User: The target is a putative transcriptional regulator from Photobacterium, and the binder is a nanobody. How does the starting design sit on it?

Target: MSEQSDSSINKFVDVYSKLSKHNLADLRAIYHQDIIFEDPAHRVVGWQNLDDYFNRLFKSVKECQFEIHETCFQQDTAYVQWTMTFSHPRLSGGKAREVKGCSCLKYRDGLVIYHRDYFDLGEMLYEGIPLVGGLIRRLKENL

Starting design: EVQLVESGGGVVQPGGSLRLSCVASRIIVSDSNMAWYRQTPGNQRDWLATITNLGYLNYADSVKGRFTVSRDNAKNTVYLQMNSLRPEDTALYYCRDLYNNYWGQGTLVTVSS

Computed backbone of the complex, before any changes:
């Protein structure tokens, strides 16, 4: 039934497309209190911990913007393709960086209860660190 | 501790309408995600509708187009407007605070001729 995808995914897209350090509280409207949020580096359980996680993340970056591309929905599961553009003073000299990713979302009672991000953590973080990034890029070039 | 008190249940004929109310205490309904559920004998509770703290509305397919969730922030109350009621809508209806995971005690709706 595409009706769930129209209402729930569109709200997810709307919130994330406008997300900034000034409106992080809007995330409460899309996540279940028992949310499990995962990415390659973190597993966060419960809304309060997720709220804390996003607040820390957005304090450490200068800019963070999401562009949402394709979405699809089947039963209670959605997949959302995105590009995140962000900058951090200790990565790549503070220059803007792009990371492509995909989120798996599972819905319960009209809210996201499971969220798993898939993206290249090395591209996002390690390649932008002086010395370590150079090593990682050299290794990738020799594959 | 959060308290949720449902009211507005009763007996109604098929095709009729009812509006259920859920009055909350010790929380602000507009700061939470609030939902309605129902339970028929021998079955688990079924989710019906959610109104989020930002006012987004989500509905189960079984009630979409017939039921409307809303709230009145001044009265700290969440509503479920039920239209075009059918005998299969007969159930005990519950309000739930999804953020704090508190339930009301329920209000009975009977749809019969």
């Amino acid at each position: 039934m595409s009706e769930q995808s129209d209402s729930s995914i569109n709200k997810f897209v709307d919130v994330y497309s406008k997300l900034s350090k000034h409106n992080l509280a809007d995330l409460r409207a899309i996540y279940h209190q028992d949310i499990i949020f995962e990415d390659p580096a973190h597993r966060v359980v419960g809304w309060q911990n997720l709220d804390d996680y996003f607040n820390r993340l957005f304090k450490s970056v200068k800019e963070c913007q999401f562009e949402i591309h394709e979405t699809c929905f089947q039963q209670d599961t959605a997949y959302v393709q995105w590009t995140m553009t962000f900058s951090h003073p200790r990565l790549s000299g503070g220059k803007a960086r792009e990371v492509k990713g995909c989120s798996c979302l599972k819905y319960r009672d009209g809210l996201v209860i499971y969220h798993r991000d898939y993206f290249d953590l090395g591209e996002m973080l390690y390649e932008g660190i002086p010395l370590v990034g150079g090593l990682i890029r050299r290794l990738k070039e020799n594959l | 501790e959060v308290q949720l008190v449902e009211s507005g249940g009763g007996v109604v004929q098929p095709g009729g309408s009812l509006r259920l109310s859920c009055v909350a205490s010790r929380i602000i309904v507009s700061d939470s995600n609030m939902a309605w559920y129902r339970q028929t004998p021998g079955n688990q509770r079924d989710w019906l509708a959610t109104i989020t703290n930002l006012g987004y509305l989500n509905y189960a397919d079984s009630v979409k187009g017939r039921f409307t969730v809303s709230r009145d922030n001044a009265k700290n109350t969440v509503y479920l407007q039920m239209n075009s009621l059918r005998p299969e809508d007969t159930a005990l209806y519950y309000c739930r605070d999804l953020y704090n995971n508190y339930w009301g005690q329920g209000t009975l709706v009977t749809v019969s001729s």

Reply: Numbering each chain sequentially, without an antibody scheme, the binder's CDR2 lies against helices bearing target Ser8, Lys11, Val15 and Ala29. CDR1 and CDR3 meet target Arg28, while binder Tyr37, Trp47, Thr50 and Arg96 gather around Asp109 in a target loop. All structures and outcomes here are computed, and none has been confirmed by experiment.

User: What does N53A do?

Reply: Binder Asn53, in CDR2, rests against target Ala29 and hydrogen-bonds to its backbone. The substitution is predicted to be advantageous, so this design becomes the parent sequence, the basis for further changes. Ala53 only grazes Ala29, so the contacts do not explain the gain.

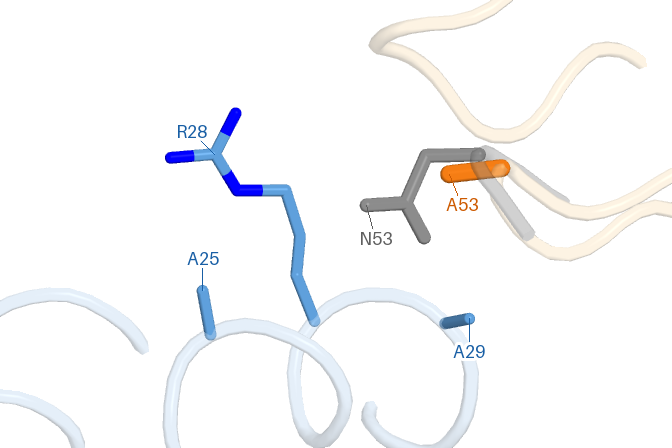
N53A near target Ala25, Arg28 and Ala29, with the old side chain gray, the new one orange and target residues blue. Each close-up shows one of several predicted models, with close polar atoms joined by dashes; the text follows the consensus of the predictions, so the two can differ.

User: And L54V, next door?

Reply: Binder Leu54 lies against target Asp26 and Ala29. Valine is predicted to be severely damaging, and no reliable binding arrangement emerges. Its shorter, beta-branched side chain may fail to reach the helix.

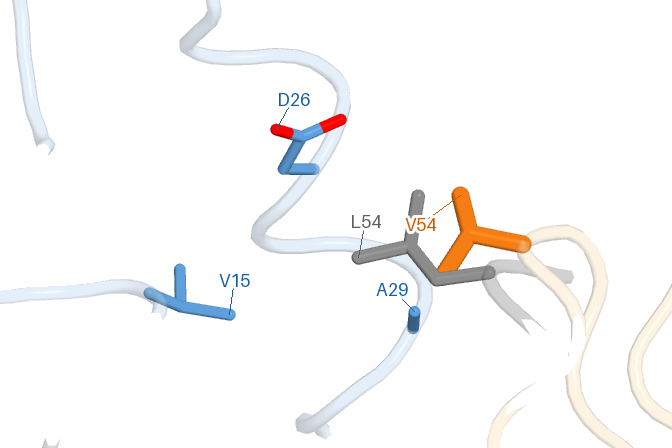
L54V with target Val15, Asp26 and Ala29.

User: What about N33Y in CDR1?

Reply: Binder Asn33 hydrogen-bonds to the backbone of target Arg28 and touches target Leu111. This change is predicted to be highly damaging, leaving the nanobody's placement uncertain. A bulky ring probably cannot fit where the small amide reaches the backbone.

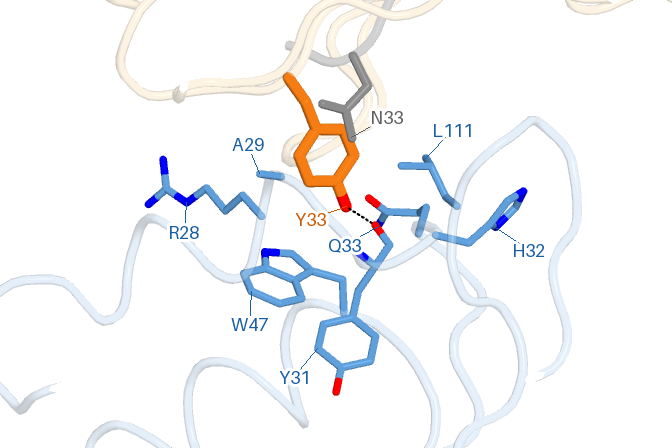
N33Y among target Arg28, Ala29, Tyr31 and Leu111.

User: How does Y99I fare?

Reply: In the parent sequence, Tyr99 of CDR3 leans on the target's Arg28 and Trp47. Isoleucine is predicted to be very damaging. There is no dependable complex to inspect, but a flat ring may suit those planar target side chains better than a branched aliphatic group does.

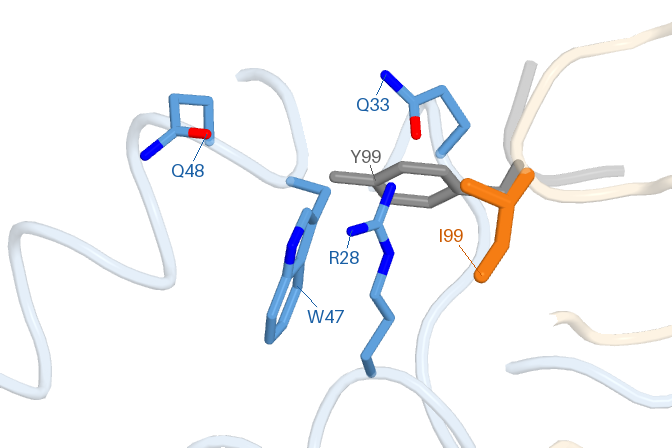
Y99I beside target Arg28, Gln33, Trp47 and Gln48.

User: What happens with R96H?

Reply: Arg96, in the binder's CDR3, forms a salt bridge with target Asp109. The predicted effect of histidine is strongly damaging, with no settled docking position. Being shorter and mostly uncharged at neutral pH, it presumably cannot sustain the bridge.

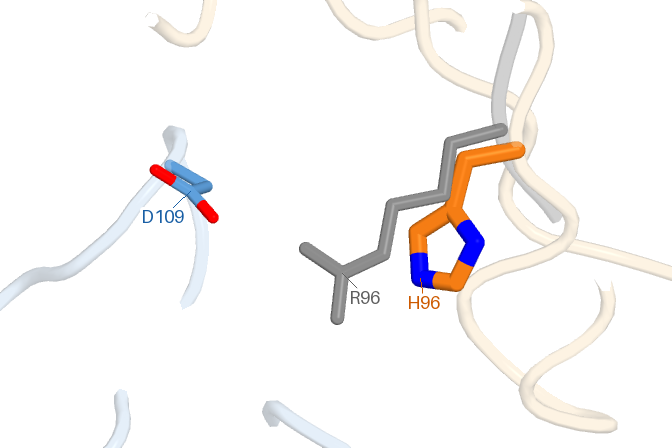
R96H opposite target Asp109.

User: And Y56R?

Reply: Tyr56 in CDR2 covers target Lys11 and Val15 and hydrogen-bonds to target Asp14. Arginine is predicted to be severely damaging, and the complex cannot be modelled with confidence. Losing the ring and bringing a positive charge near Lys11 could both contribute.

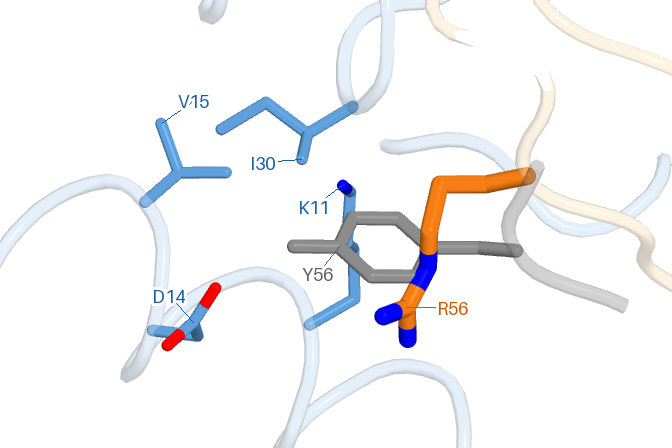
Y56R with target Lys11, Asp14, Val15 and Ile30.

User: What about Y56W?

Reply: This replaces the same tyrosine, with its contacts to target Lys11, Asp14 and Val15. Tryptophan is predicted to be advantageous and joins Ala53 in the parent sequence. It stays against Lys11 and Val15 and also reaches target Ile30. The Asp14 hydrogen bond disappears, as does one from binder Asn58 to Lys11, suggesting that broader nonpolar coverage outweighs those bonds.

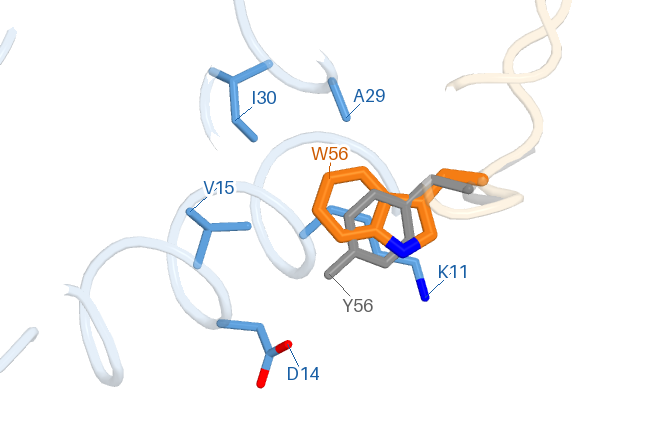
Y56W among target Lys11, Asp14, Val15, Ala29 and Ile30.

User: How does R96L compare with that parent sequence?

Reply: Binder Arg96 is still paired with target Asp109. Swapping in leucine is predicted to be highly damaging. Leu96 makes no consistent contact with the target, and a hydrocarbon side chain likely offers nothing to compensate for the lost charge pair.

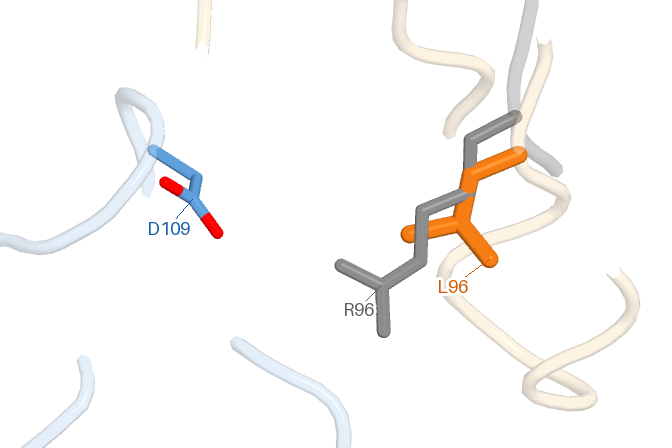
R96L opposite target Asp109.

User: What does L98N do?

Reply: Leu98 in CDR3 touches target Leu111. Asparagine is predicted to be tolerated, with essentially no change, so the parent sequence keeps leucine. Asn98 contacts target His32 and Leu111, hydrogen-bonding to His32 and the backbone of target Gln33. Elsewhere, binder Trp56 gains contact with target Ala29, while binder Tyr59 loses a backbone hydrogen bond to target Gln4. The gains and losses may cancel.

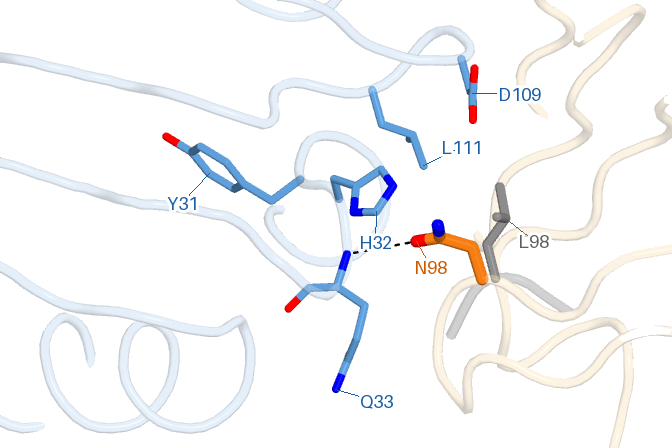
L98N near target His32, Gln33 and Leu111.

User: And R96Y?

Reply: Again the residue replaced is the arginine bridging to target Asp109. Tyrosine is predicted to be damaging. It finds no stable partner on the target, which suggests that a long, polar side chain is insufficient without the positive charge.

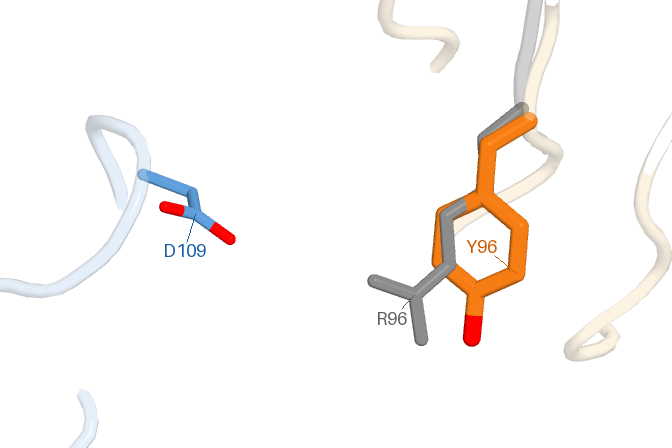
R96Y opposite target Asp109.

User: What happens with N58F?

Reply: Asn58 in CDR2 now hydrogen-bonds to target Gln4, Ser8 and the backbone of Gly110, against which it also rests. Phenylalanine is predicted to be advantageous and is carried forward with Ala53 and Trp56. Its ring lies against the same residues, and binder Trp56 picks up target Ala29. Glycine leaves its backbone accessible, so this patch may suit a flat ring despite its polar neighbours.

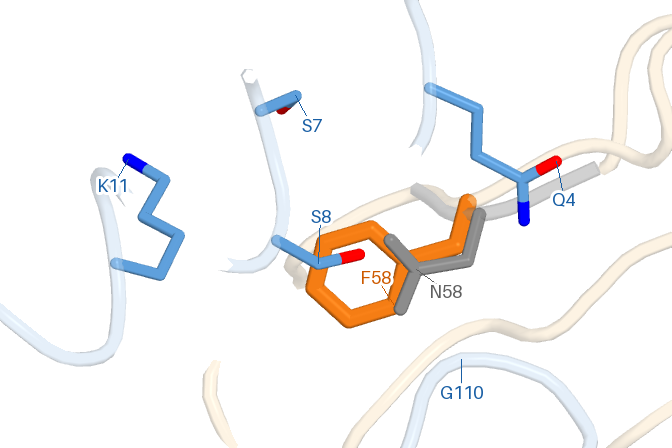
N58F with target Gln4, Ser7, Ser8, Lys11 and Gly110.

User: What if W56Y restores the original tyrosine?

Reply: Binder Trp56 now spans target Lys11, Val15, Ala29 and Ile30. The reversal is predicted to be strongly damaging, yielding no trustworthy arrangement. The smaller ring probably covers this patch less well. Since earlier designs dock with tyrosine, its effect may also depend on binder position 58.

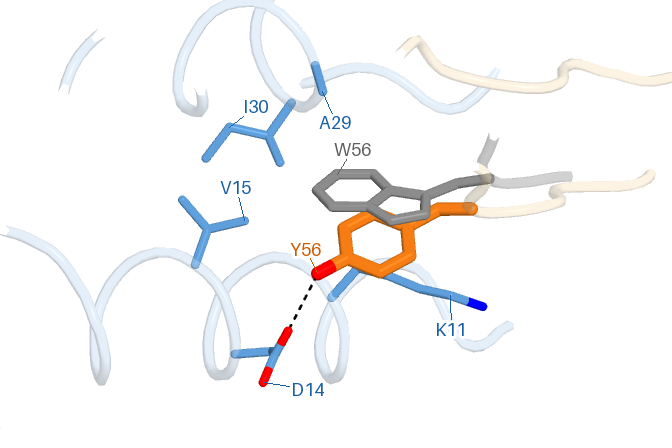
W56Y among target Lys11, Asp14, Val15, Ala29 and Ile30.

User: How about L57A?

Reply: Leu57 in CDR2 has no persistent target contact in the parent sequence. Alanine is predicted to be tolerated, leaving the design about level, and is not adopted. It makes no lasting contact either, though binder Tyr99 regains contact with target Arg28. The side chain at position 57 seems to matter little to the interface.

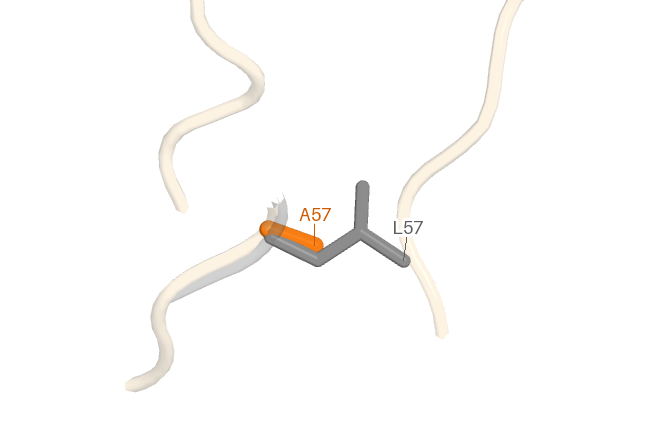
L57A, with no target residue near enough to draw.

User: And L98I?

Reply: Binder Leu98 now only brushes target Gln33, Asp109 and Leu111. With no appreciable difference predicted, isoleucine is tolerated, and the parent sequence stays unchanged. Ile98 settles against target His32 and Leu111. As with asparagine, added contact brings no clear benefit, hinting at a peripheral position.

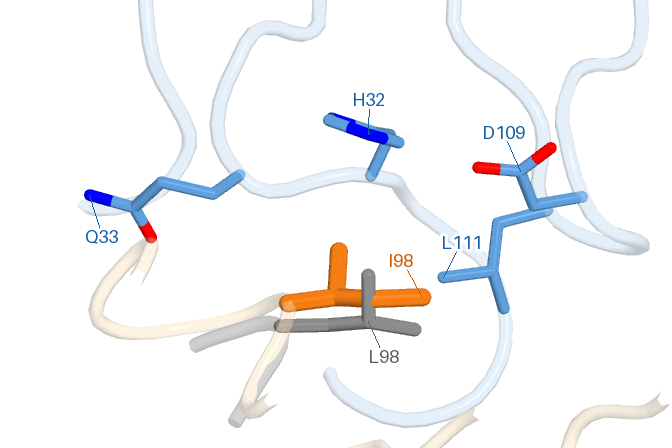
L98I beside target His32, Gln33, Asp109 and Leu111.

User: What does W56R do?

Reply: It removes the indole lying across target Lys11, Val15, Ala29 and Ile30. The substitution is predicted to be very damaging, and the binding geometry becomes uncertain. As with Y56R, a flexible, charged side chain appears poorly matched to this largely nonpolar surface.

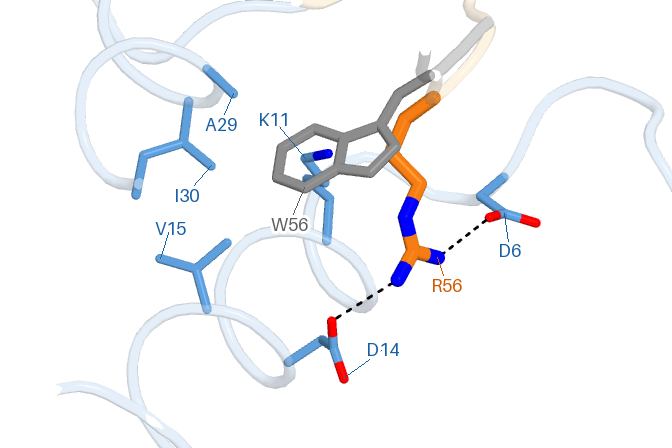
W56R with target Lys11, Asp14, Val15, Ala29 and Ile30.

User: What about T50H?

Reply: Thr50 in CDR2 hydrogen-bonds to the backbone of target Asp109. Histidine here is predicted to be severely damaging, with no convincing placement of the binder. Its ring may crowd the target loop where threonine's small hydroxyl fits.

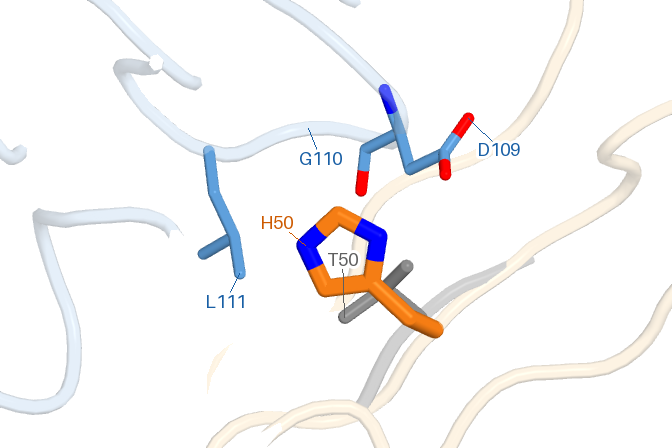
T50H laid onto the earlier design's pose, with target Asp109, Gly110 and Leu111.

User: How does F58S fare?

Reply: Binder Phe58 covers target Gln4, Ser8 and Gly110. Serine is predicted to be damaging. It makes only a hydrogen bond to Ser8, and binder Trp56 loses target Ala29. Binder Asp31, Trp47 and Leu98 gain interactions with target Arg28, Asp109 and Leu111, respectively, but these apparently cannot replace the ring's coverage.

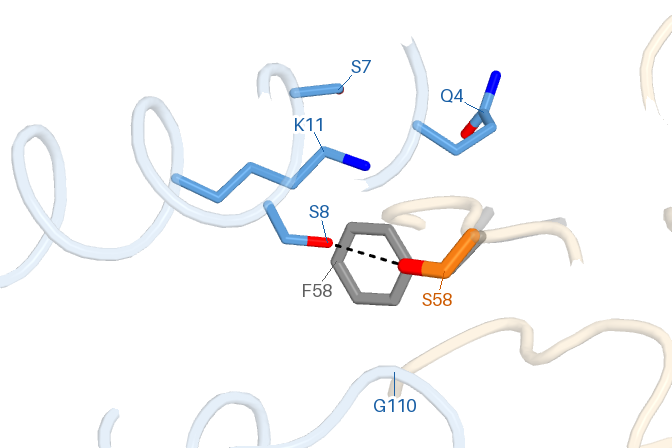
F58S near target Gln4, Ser7, Ser8, Lys11 and Gly110.

User: And L54R?

Reply: Binder Leu54 still sits against target Asp26 and Ala29. Introducing arginine is predicted to be damaging. Arg54 keeps both contacts and adds a salt bridge to Asp26, while binder Asp31 and Tyr99 gain interactions with target Arg28. The contacts do not account for the decline, though immobilizing and desolvating a long charged side chain may be costly.

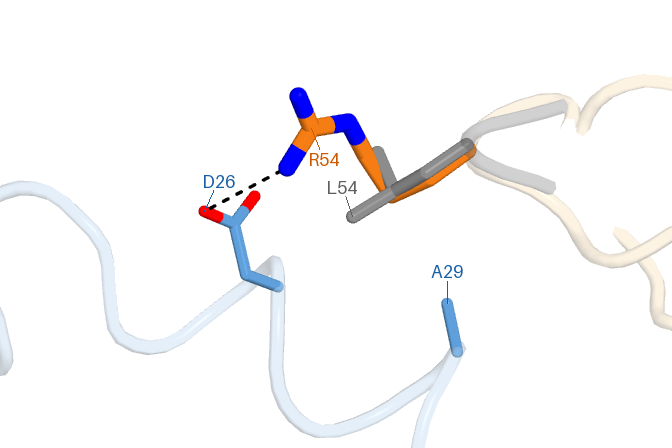
L54R beside target Asp26 and Ala29.

User: Which design is best overall?

Reply: The one combining N53A, Y56W and N58F. Its interface is confidently modelled and predicted to be far better than that of the starting design.

Final design: EVQLVESGGGVVQPGGSLRLSCVASRIIVSDSNMAWYRQTPGNQRDWLATITALGWLFYADSVKGRFTVSRDNAKNTVYLQMNSLRPEDTALYYCRDLYNNYWGQGTLVTVSS

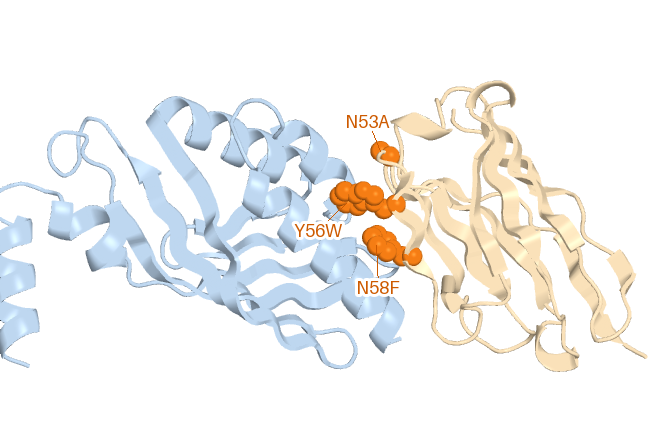
The whole final complex, with the target pale blue, the binder pale orange and side chains that differ from the start as orange spheres.

User: What does this target want from a binder?

Reply: The predictions favor nonpolar CDR2 side chains against the target's helices. Binder position 56 does best with tryptophan, spanning target Lys11, Val15, Ala29 and Ile30, and position 58 with phenylalanine, covering target Gln4, Ser8 and the loop residue Gly110. Leucine is preferred at binder position 54, and alanine over asparagine at 53.

They also favor keeping specific polar anchors: binder Arg96 for the charge of target Asp109, and compact Thr50 and Asn33 for the target's backbone. Binder Tyr99 is best left as a ring against target Trp47. The framework's Tyr37 and Trp47 also contact target Asp109, though no substitution tests them, while binder positions 57 and 98 accept the changes tried.

The predictions argue against removing the charge at binder position 96, putting bulky rings at 33 or 50, shrinking the side chains at 54, 56, 58 or 99, and placing arginine at 54 or 56. An added hydrogen bond or salt bridge does not by itself mean stronger predicted binding.